# Notebook: a nanobody on the helical face of an acyl carrier protein

## The starting design and how it sat

The target was an acyl carrier protein from the TACK group of archaea. Proteins of this family carry acyl chains between enzymes.

Target sequence: MSSVEEKVKKIIADVFNVKPEDLKDETSFVADLRAKSADVVELIALLEEEFKIEIPLSEALKNRTVGDACRYIERKISGG

The binder was a nanobody, numbered here sequentially along its chain rather than by an antibody scheme.

Starting design: EVQLVESGGGLVQAGGSLRLSCVASGITLKGHLLAWYRQPPGNERDWVATILRDRTWYADSVKGRFTVSRDNAKNTLYLQMNSLEPEDTATYYCWDLQVRIWGQGTLVTVSS

Everything below, poses and binding outcomes alike, came out of structure prediction; nothing was measured.

The modeled site was mostly helical. Target residues A38, V41, A45 and L46 offered small and greasy surface, while D14, E42, E48 and E49 made the surroundings acidic. The binder's CDR2 covered much of this: T50 touched V41, L52 lay against A45 and L46, and W57 rested on V41 and A45. Two CDR2 arginines formed salt bridges, R53 with E49 and R55 with E48. From CDR1, L33 touched E42 and L46. In CDR3, L97 lay against E42, W95 hydrogen-bonded to E42, and R100 hydrogen-bonded to the backbone of D14 and V15. Framework residues Y37 and W47 touched A38, and W47 also reached V41.

## CDR2 and CDR1 over the helix

With L52->F, predicted binding improved. The original leucine touched A45 and L46; the phenylalanine kept both and added E49. Elsewhere, L33 let go of L46. The larger side chain probably covered more of the helix. This design became the template.

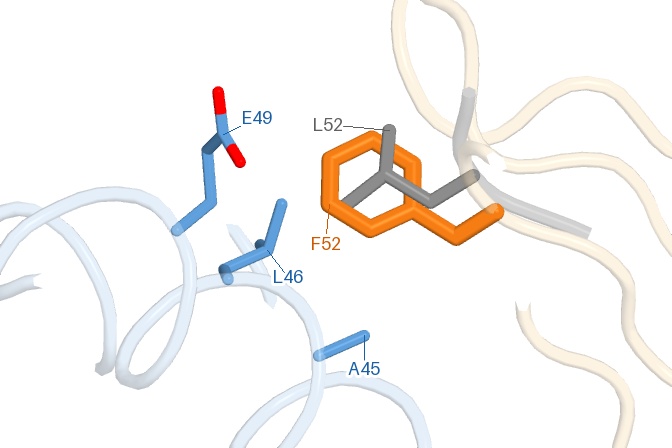
L52->F near target residues A45, L46 and E49, with the old side chain in gray, the new one in orange and the target's residues in blue. In every panel, a dashed line is a polar contact in that particular model; only those that persist from model to model count as bonds in the text.

What was modeled next was L29->I + L33->Y + F52->M, and it appeared to enhance binding to the target, again as a prediction. Position 29 had no steady contact before or after. At 33, leucine had touched only E42, whereas tyrosine lay across V41, E42 and A45. M52 kept A45 and E49 but gave up L46, which L97 now reached. R100 lost its hydrogen bond to the D14 backbone and its contact with N17. The broader reach of Y33 may have helped, but the three substitutions came together and none can be credited alone. The trio was carried forward as the new template.

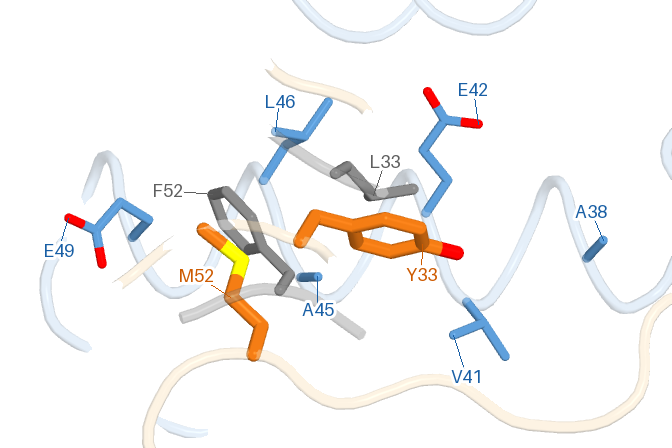
L33->Y and F52->M near target residues A38, V41, E42, A45, L46 and E49.

Looked at T50->R next. Predicted call: sharply reduces binding. The template's threonine, small and polar, sat against V41. With arginine there, the model found no placement it could trust, so no new contacts can be read. A long, charged side chain probably fit poorly beside this nonpolar valine. The template stayed.

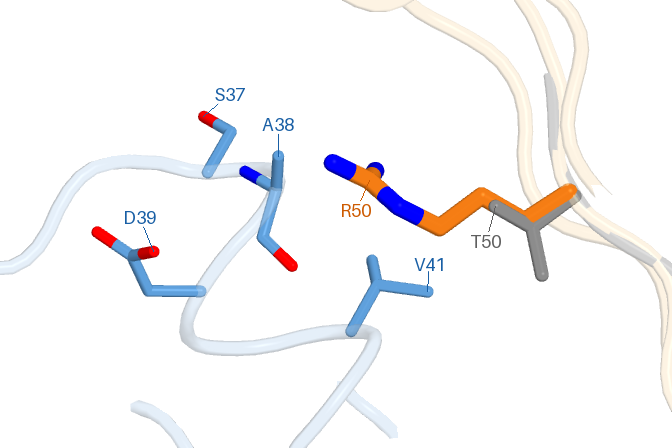
T50->R laid onto the earlier design's pose, near target residues S37, A38, D39 and V41.

## CDR3 and the arginine at 55

Relative to the template, L97->Y made the binder a far poorer predicted binder of the target. L97 had touched E42 and L46; Y97 touched E42 and A45, and the whole binder moved. Y33 gave up V41 and E42 for a hydrogen bond to E48, M52 exchanged E49 for I44, and the binder's Q98 met E49. The bulky, rigid ring may have forced this rearrangement, and the new contacts did not make up for it. The template was kept.

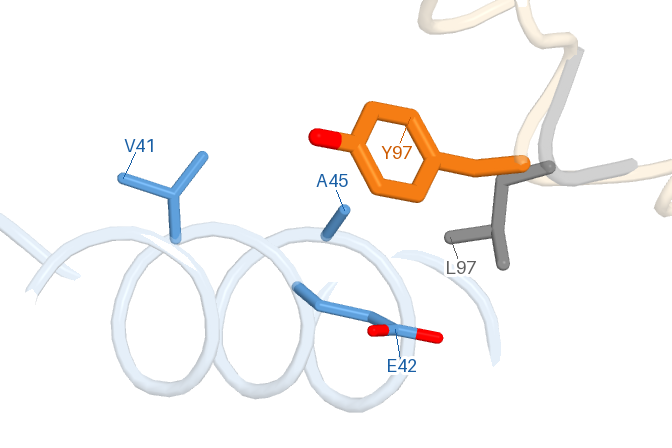
L97->Y in its new pose with the old binder laid onto it, near target residues V41, E42 and A45.

Against the template, R55->D likely lost on binding, by a large predicted margin. R55 had held a salt bridge with E48. Aspartate reversed the charge, and the modeled complex had no dependable arrangement. Repulsion between two acids is the likely reason. The template did not change.

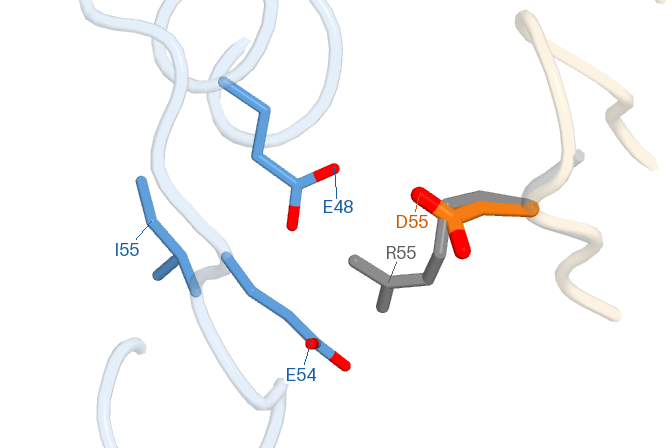
R55->D laid onto the earlier design's pose, near target residues E48, E54 and I55.

Of the two, the template and the L97->V variant, the better predicted binder of the target was the template, by a wide margin. Leucine at 97 had covered E42 and L46. Valine is also greasy but shorter, and no trustworthy pose came back. The lost reach may be the cause. L97 remained in the template.

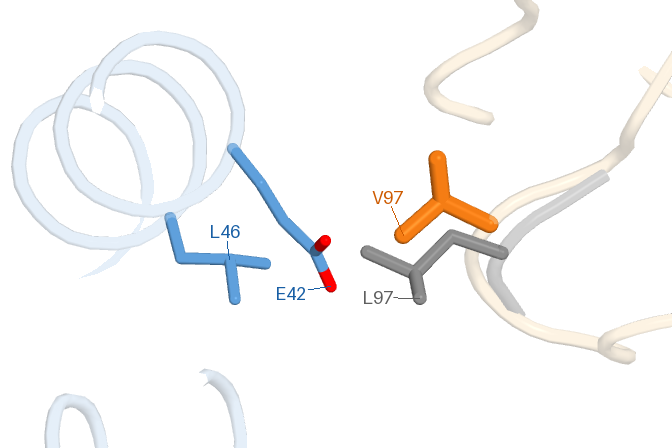
L97->V laid onto the earlier design's pose, near target residues E42 and L46.

With Y33->K + R55->I + L97->F, predicted binding weakened greatly. The group replaced Y33, which had spanned V41, E42 and A45; R55, the partner of E48; and L97, which touched E42 and L46. The new placement was too uncertain to interpret. Losing the charge at 55 could have contributed, but this group cannot show which substitution did the damage. The template stood.

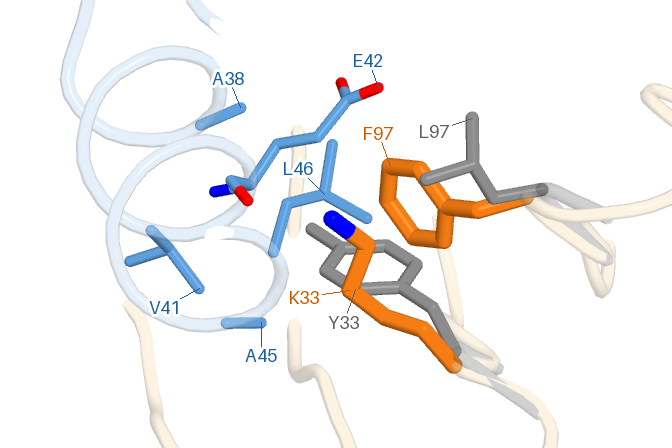
Y33->K and L97->F laid onto the earlier design's pose, near target residues A38, V41, E42, A45 and L46.

What was modeled after that was R55->I alone, and it appeared to impair binding to the target severely, by prediction. Isoleucine cannot form the salt bridge that R55 made with E48, and again the pose was unreliable. This single substitution was enough for a large predicted loss, so it may account for much of the previous result, though the shares of K33 and F97 remain unknown. The template kept R55.

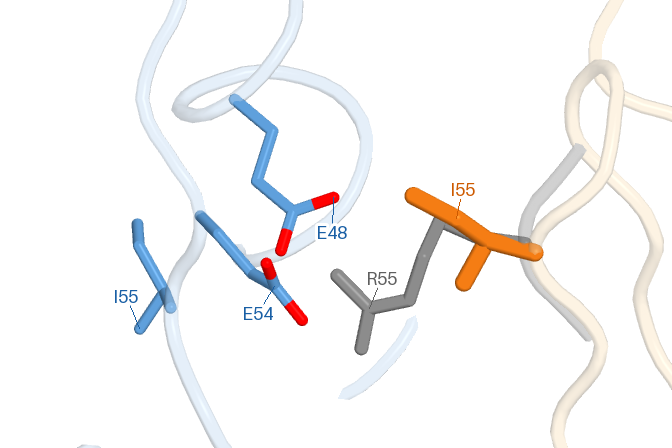
R55->I laid onto the earlier design's pose, near target residues E48, E54 and I55.

Looked at Y33->F + T50->V + R55->N. Predicted call: strongly reduces binding. Phenylalanine kept the ring at 33 without its hydroxyl, valine made 50 greasier beside V41, and asparagine removed the positive charge facing E48. No settled pose emerged to show what replaced the old contacts. The missing charge at 55 is a plausible contributor; the other two cannot be judged from this group. The template was unchanged.

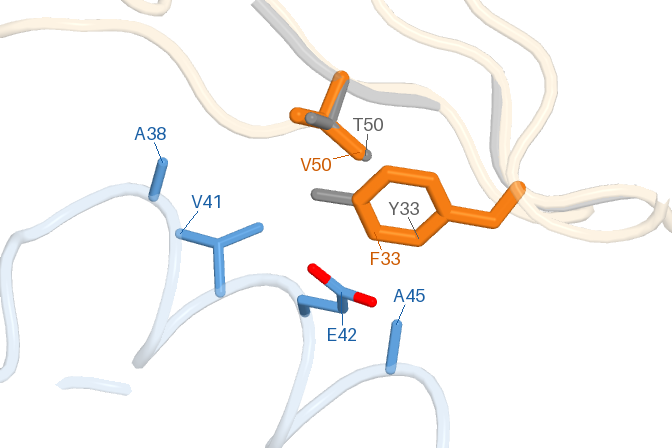
Y33->F and T50->V laid onto the earlier design's pose, near target residues A38, V41, E42 and A45.

## Position 53 and the tyrosine at 33

Relative to the template, R53->F made the binder a far poorer predicted binder of the target. R53 had paired with E49 through a salt bridge. The phenylalanine still touched E49, but only by ordinary contact. An uncharged ring probably could not replace the attraction between opposite charges. R53 was retained.

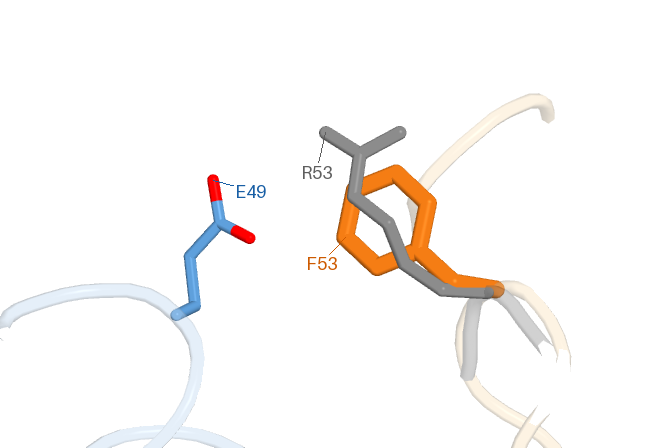
R53->F near target residue E49.

Against the template, Y33->A likely lost on binding, and the predicted loss was large. Y33 had covered V41, E42 and A45; alanine kept only a slight touch on A45. The binder shifted: W47 lost S37, W57 lost A45, and L97 lost L46. R100 gained a salt bridge with E42, which was not enough to compensate. Alanine was probably too small to fill the space the tyrosine had occupied. The template held its place.

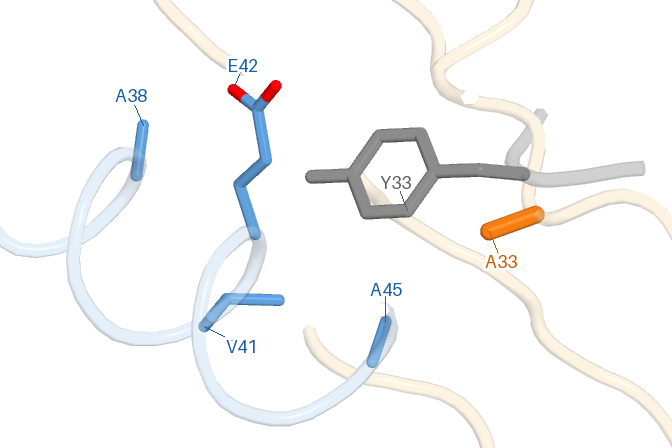
Y33->A near target residues A38, V41, E42 and A45.

Of the two, the template and the Y33->L + M52->F + L97->Y variant, the better predicted binder of the target was the template, this time by a plain rather than a large margin. L33 kept E42 and A45 but lost V41. F52 touched the same A45 and E49 as M52 had. Y97 kept E42 but lost L46. The reduced greasy contact may have mattered, though these small differences explain the result only in part, and no single substitution can be blamed. The template went forward unaltered.

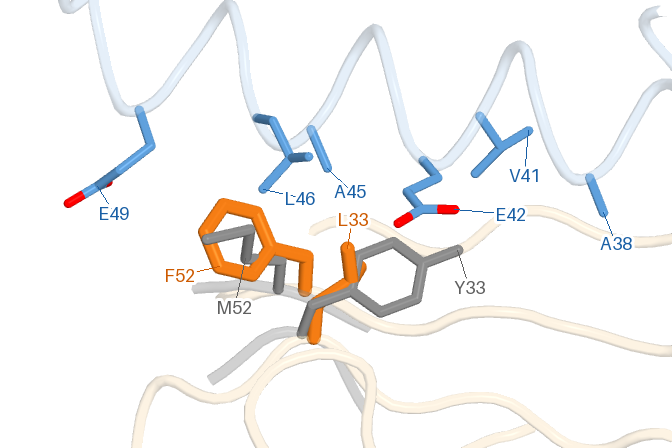
Y33->L and M52->F near target residues A38, V41, E42, A45, L46 and E49.

## Tryptophan 57 on the helix

With W57->F, predicted binding weakened greatly. In the template, W57 spread over V41, I44 and A45. Phenylalanine held only V41, and the pose moved: Y33 lost V41 and E42, and M52 lost E49. The smaller ring probably left too much of the helix uncovered. W57 stayed in the template.

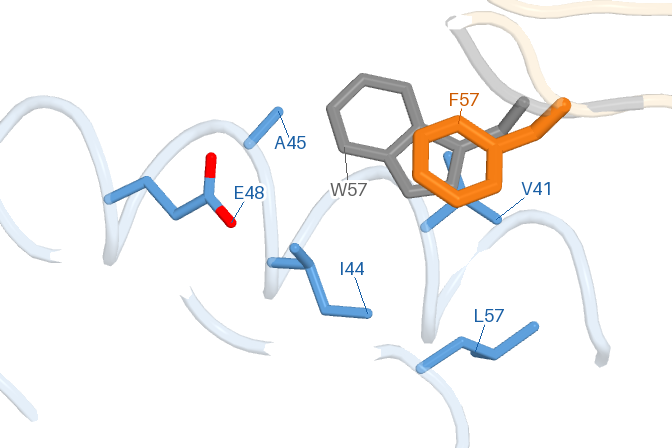
W57->F near target residues V41, I44, A45, E48 and L57.

What was modeled next was W57->Y, and it appeared to impair binding to the target severely, once more as a prediction. Y57 touched V41 and the target's own L57, but lost I44 and A45. The binder shifted again. Y33 swapped V41 and E42 for contact and a hydrogen bond with E48, while M52 left E49 and met V41. As with phenylalanine, a smaller ring probably covered too little. The template remained as it was.

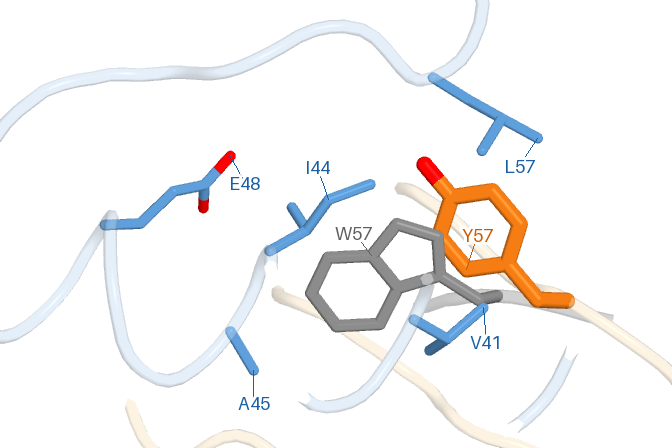
W57->Y near target residues V41, I44, A45, E48 and L57.

## CDR3 beside E42

Looked at L97->R. Predicted call: strongly enhances binding. Leucine had touched E42 and L46. Arginine kept both contacts and added salt bridges with D14 and E42. Y33 lost V41 but still met E42 and A45. A positive charge between two acids is the likely source of the gain. This design became the new template.

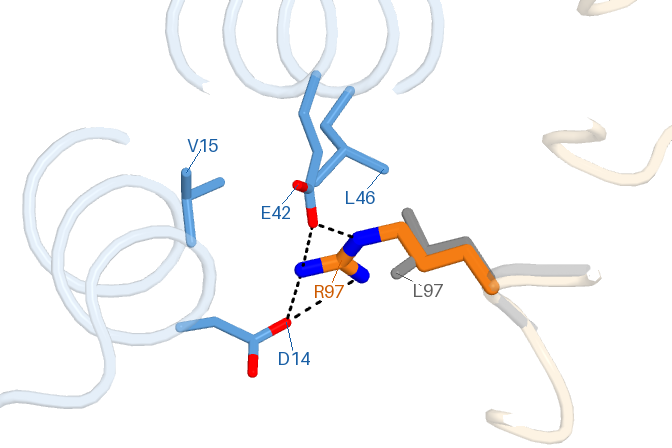
L97->R near target residues D14, V15, E42 and L46.

Relative to the template, Y33->H + R55->Q + R97->K made the binder a far poorer predicted binder of the target. Histidine replaced the larger ring over E42 and A45, glutamine removed the charge facing E48, and lysine kept a positive charge where R97 had paired with D14 and E42. The model gave no firm position for any of them. Losing the charge at 55 may have contributed, but the group does not show whether lysine would serve at 97. The template was kept.

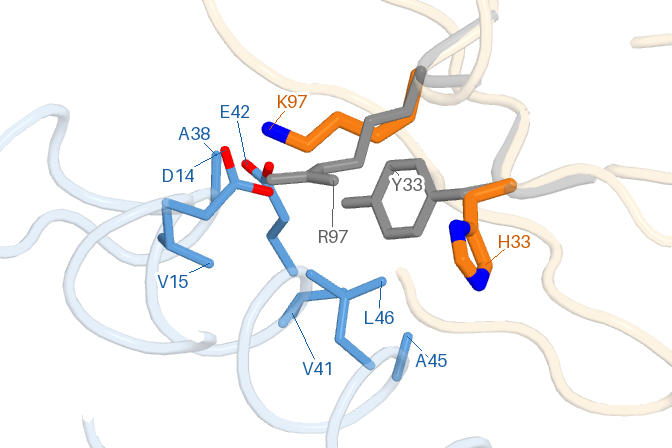
R97->K and Y33->H laid onto the earlier design's pose, near target residues D14, V15, A38, V41, E42, A45 and L46.

Against the template, R53->S + R55->G + W95->Q likely lost on binding, again by a large predicted margin. The first two substitutions removed the partners of E49 and E48. W95 had made only slight contact with E42. No reliable pose remained. Losing two positive charges beside two acids is a reasonable explanation, though the effect of W95->Q cannot be separated. The template survived intact.

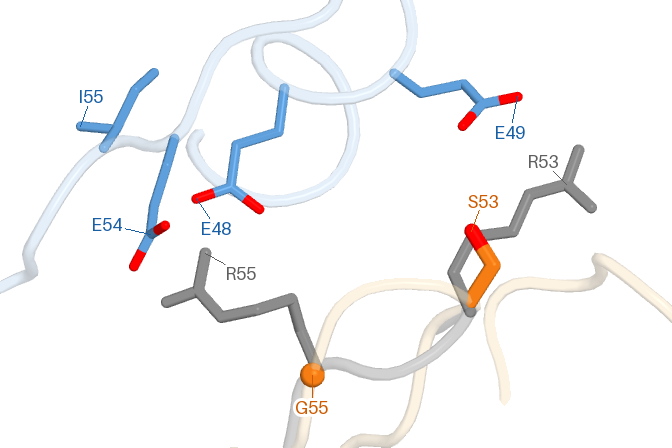
R55->G and R53->S laid onto the earlier design's pose, near target residues E48, E49, E54 and I55.

## The design that stood at the end

The best design overall was the one that arrived with L97->R. It differed from the start at four positions, carrying I29, Y33, M52 and R97, and was predicted to bind far better than the starting design.

Final design: EVQLVESGGGLVQAGGSLRLSCVASGITIKGHYLAWYRQPPGNERDWVATIMRDRTWYADSVKGRFTVSRDNAKNTLYLQMNSLEPEDTATYYCWDRQVRIWGQGTLVTVSS

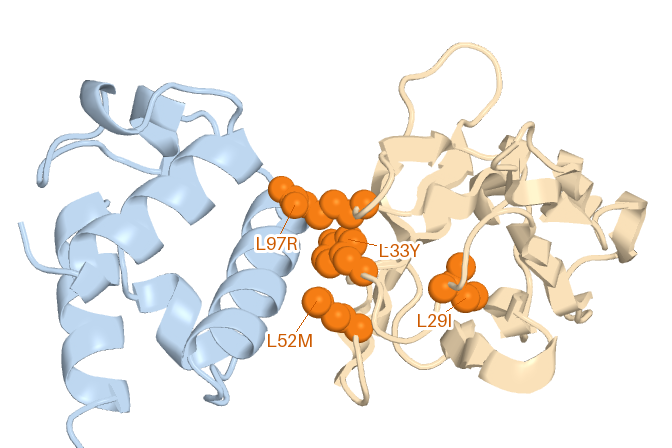
The whole final complex, with the target in pale blue, the binder in pale orange, and the side chains that differ from the start as orange spheres.

## What this target wants from a binder

The predictions favor a greasy center framed by positive charge. W57 belongs at that center, over V41, I44 and A45; both smaller aromatic rings lost heavily there. Y33 lies beside it on E42 and A45. Alanine alone was a poor substitute, while lysine, phenylalanine, leucine and histidine failed only in groups, so their own effects remain open. At 52, phenylalanine improved on leucine, and methionine arrived within a successful group; which of those two is better was never isolated.

Around the center, the predictions favor arginine at 53 for E49, at 55 for E48, and at 97 for D14 and E42. Aspartate or isoleucine at 55, and phenylalanine at 53, each cost a great deal alone. At 97, leucine was workable, valine and tyrosine were much worse, and arginine was clearly best; lysine was never tried by itself. R100, which was never varied, also formed a salt bridge with D14 in the final model.

Position 50 is best left small: threonine suited V41 and arginine did not, while valine was tried only in company. Above all, the predictions advise against removing positive charge opposite the target's acids, or trimming the large side chains that cover its helix.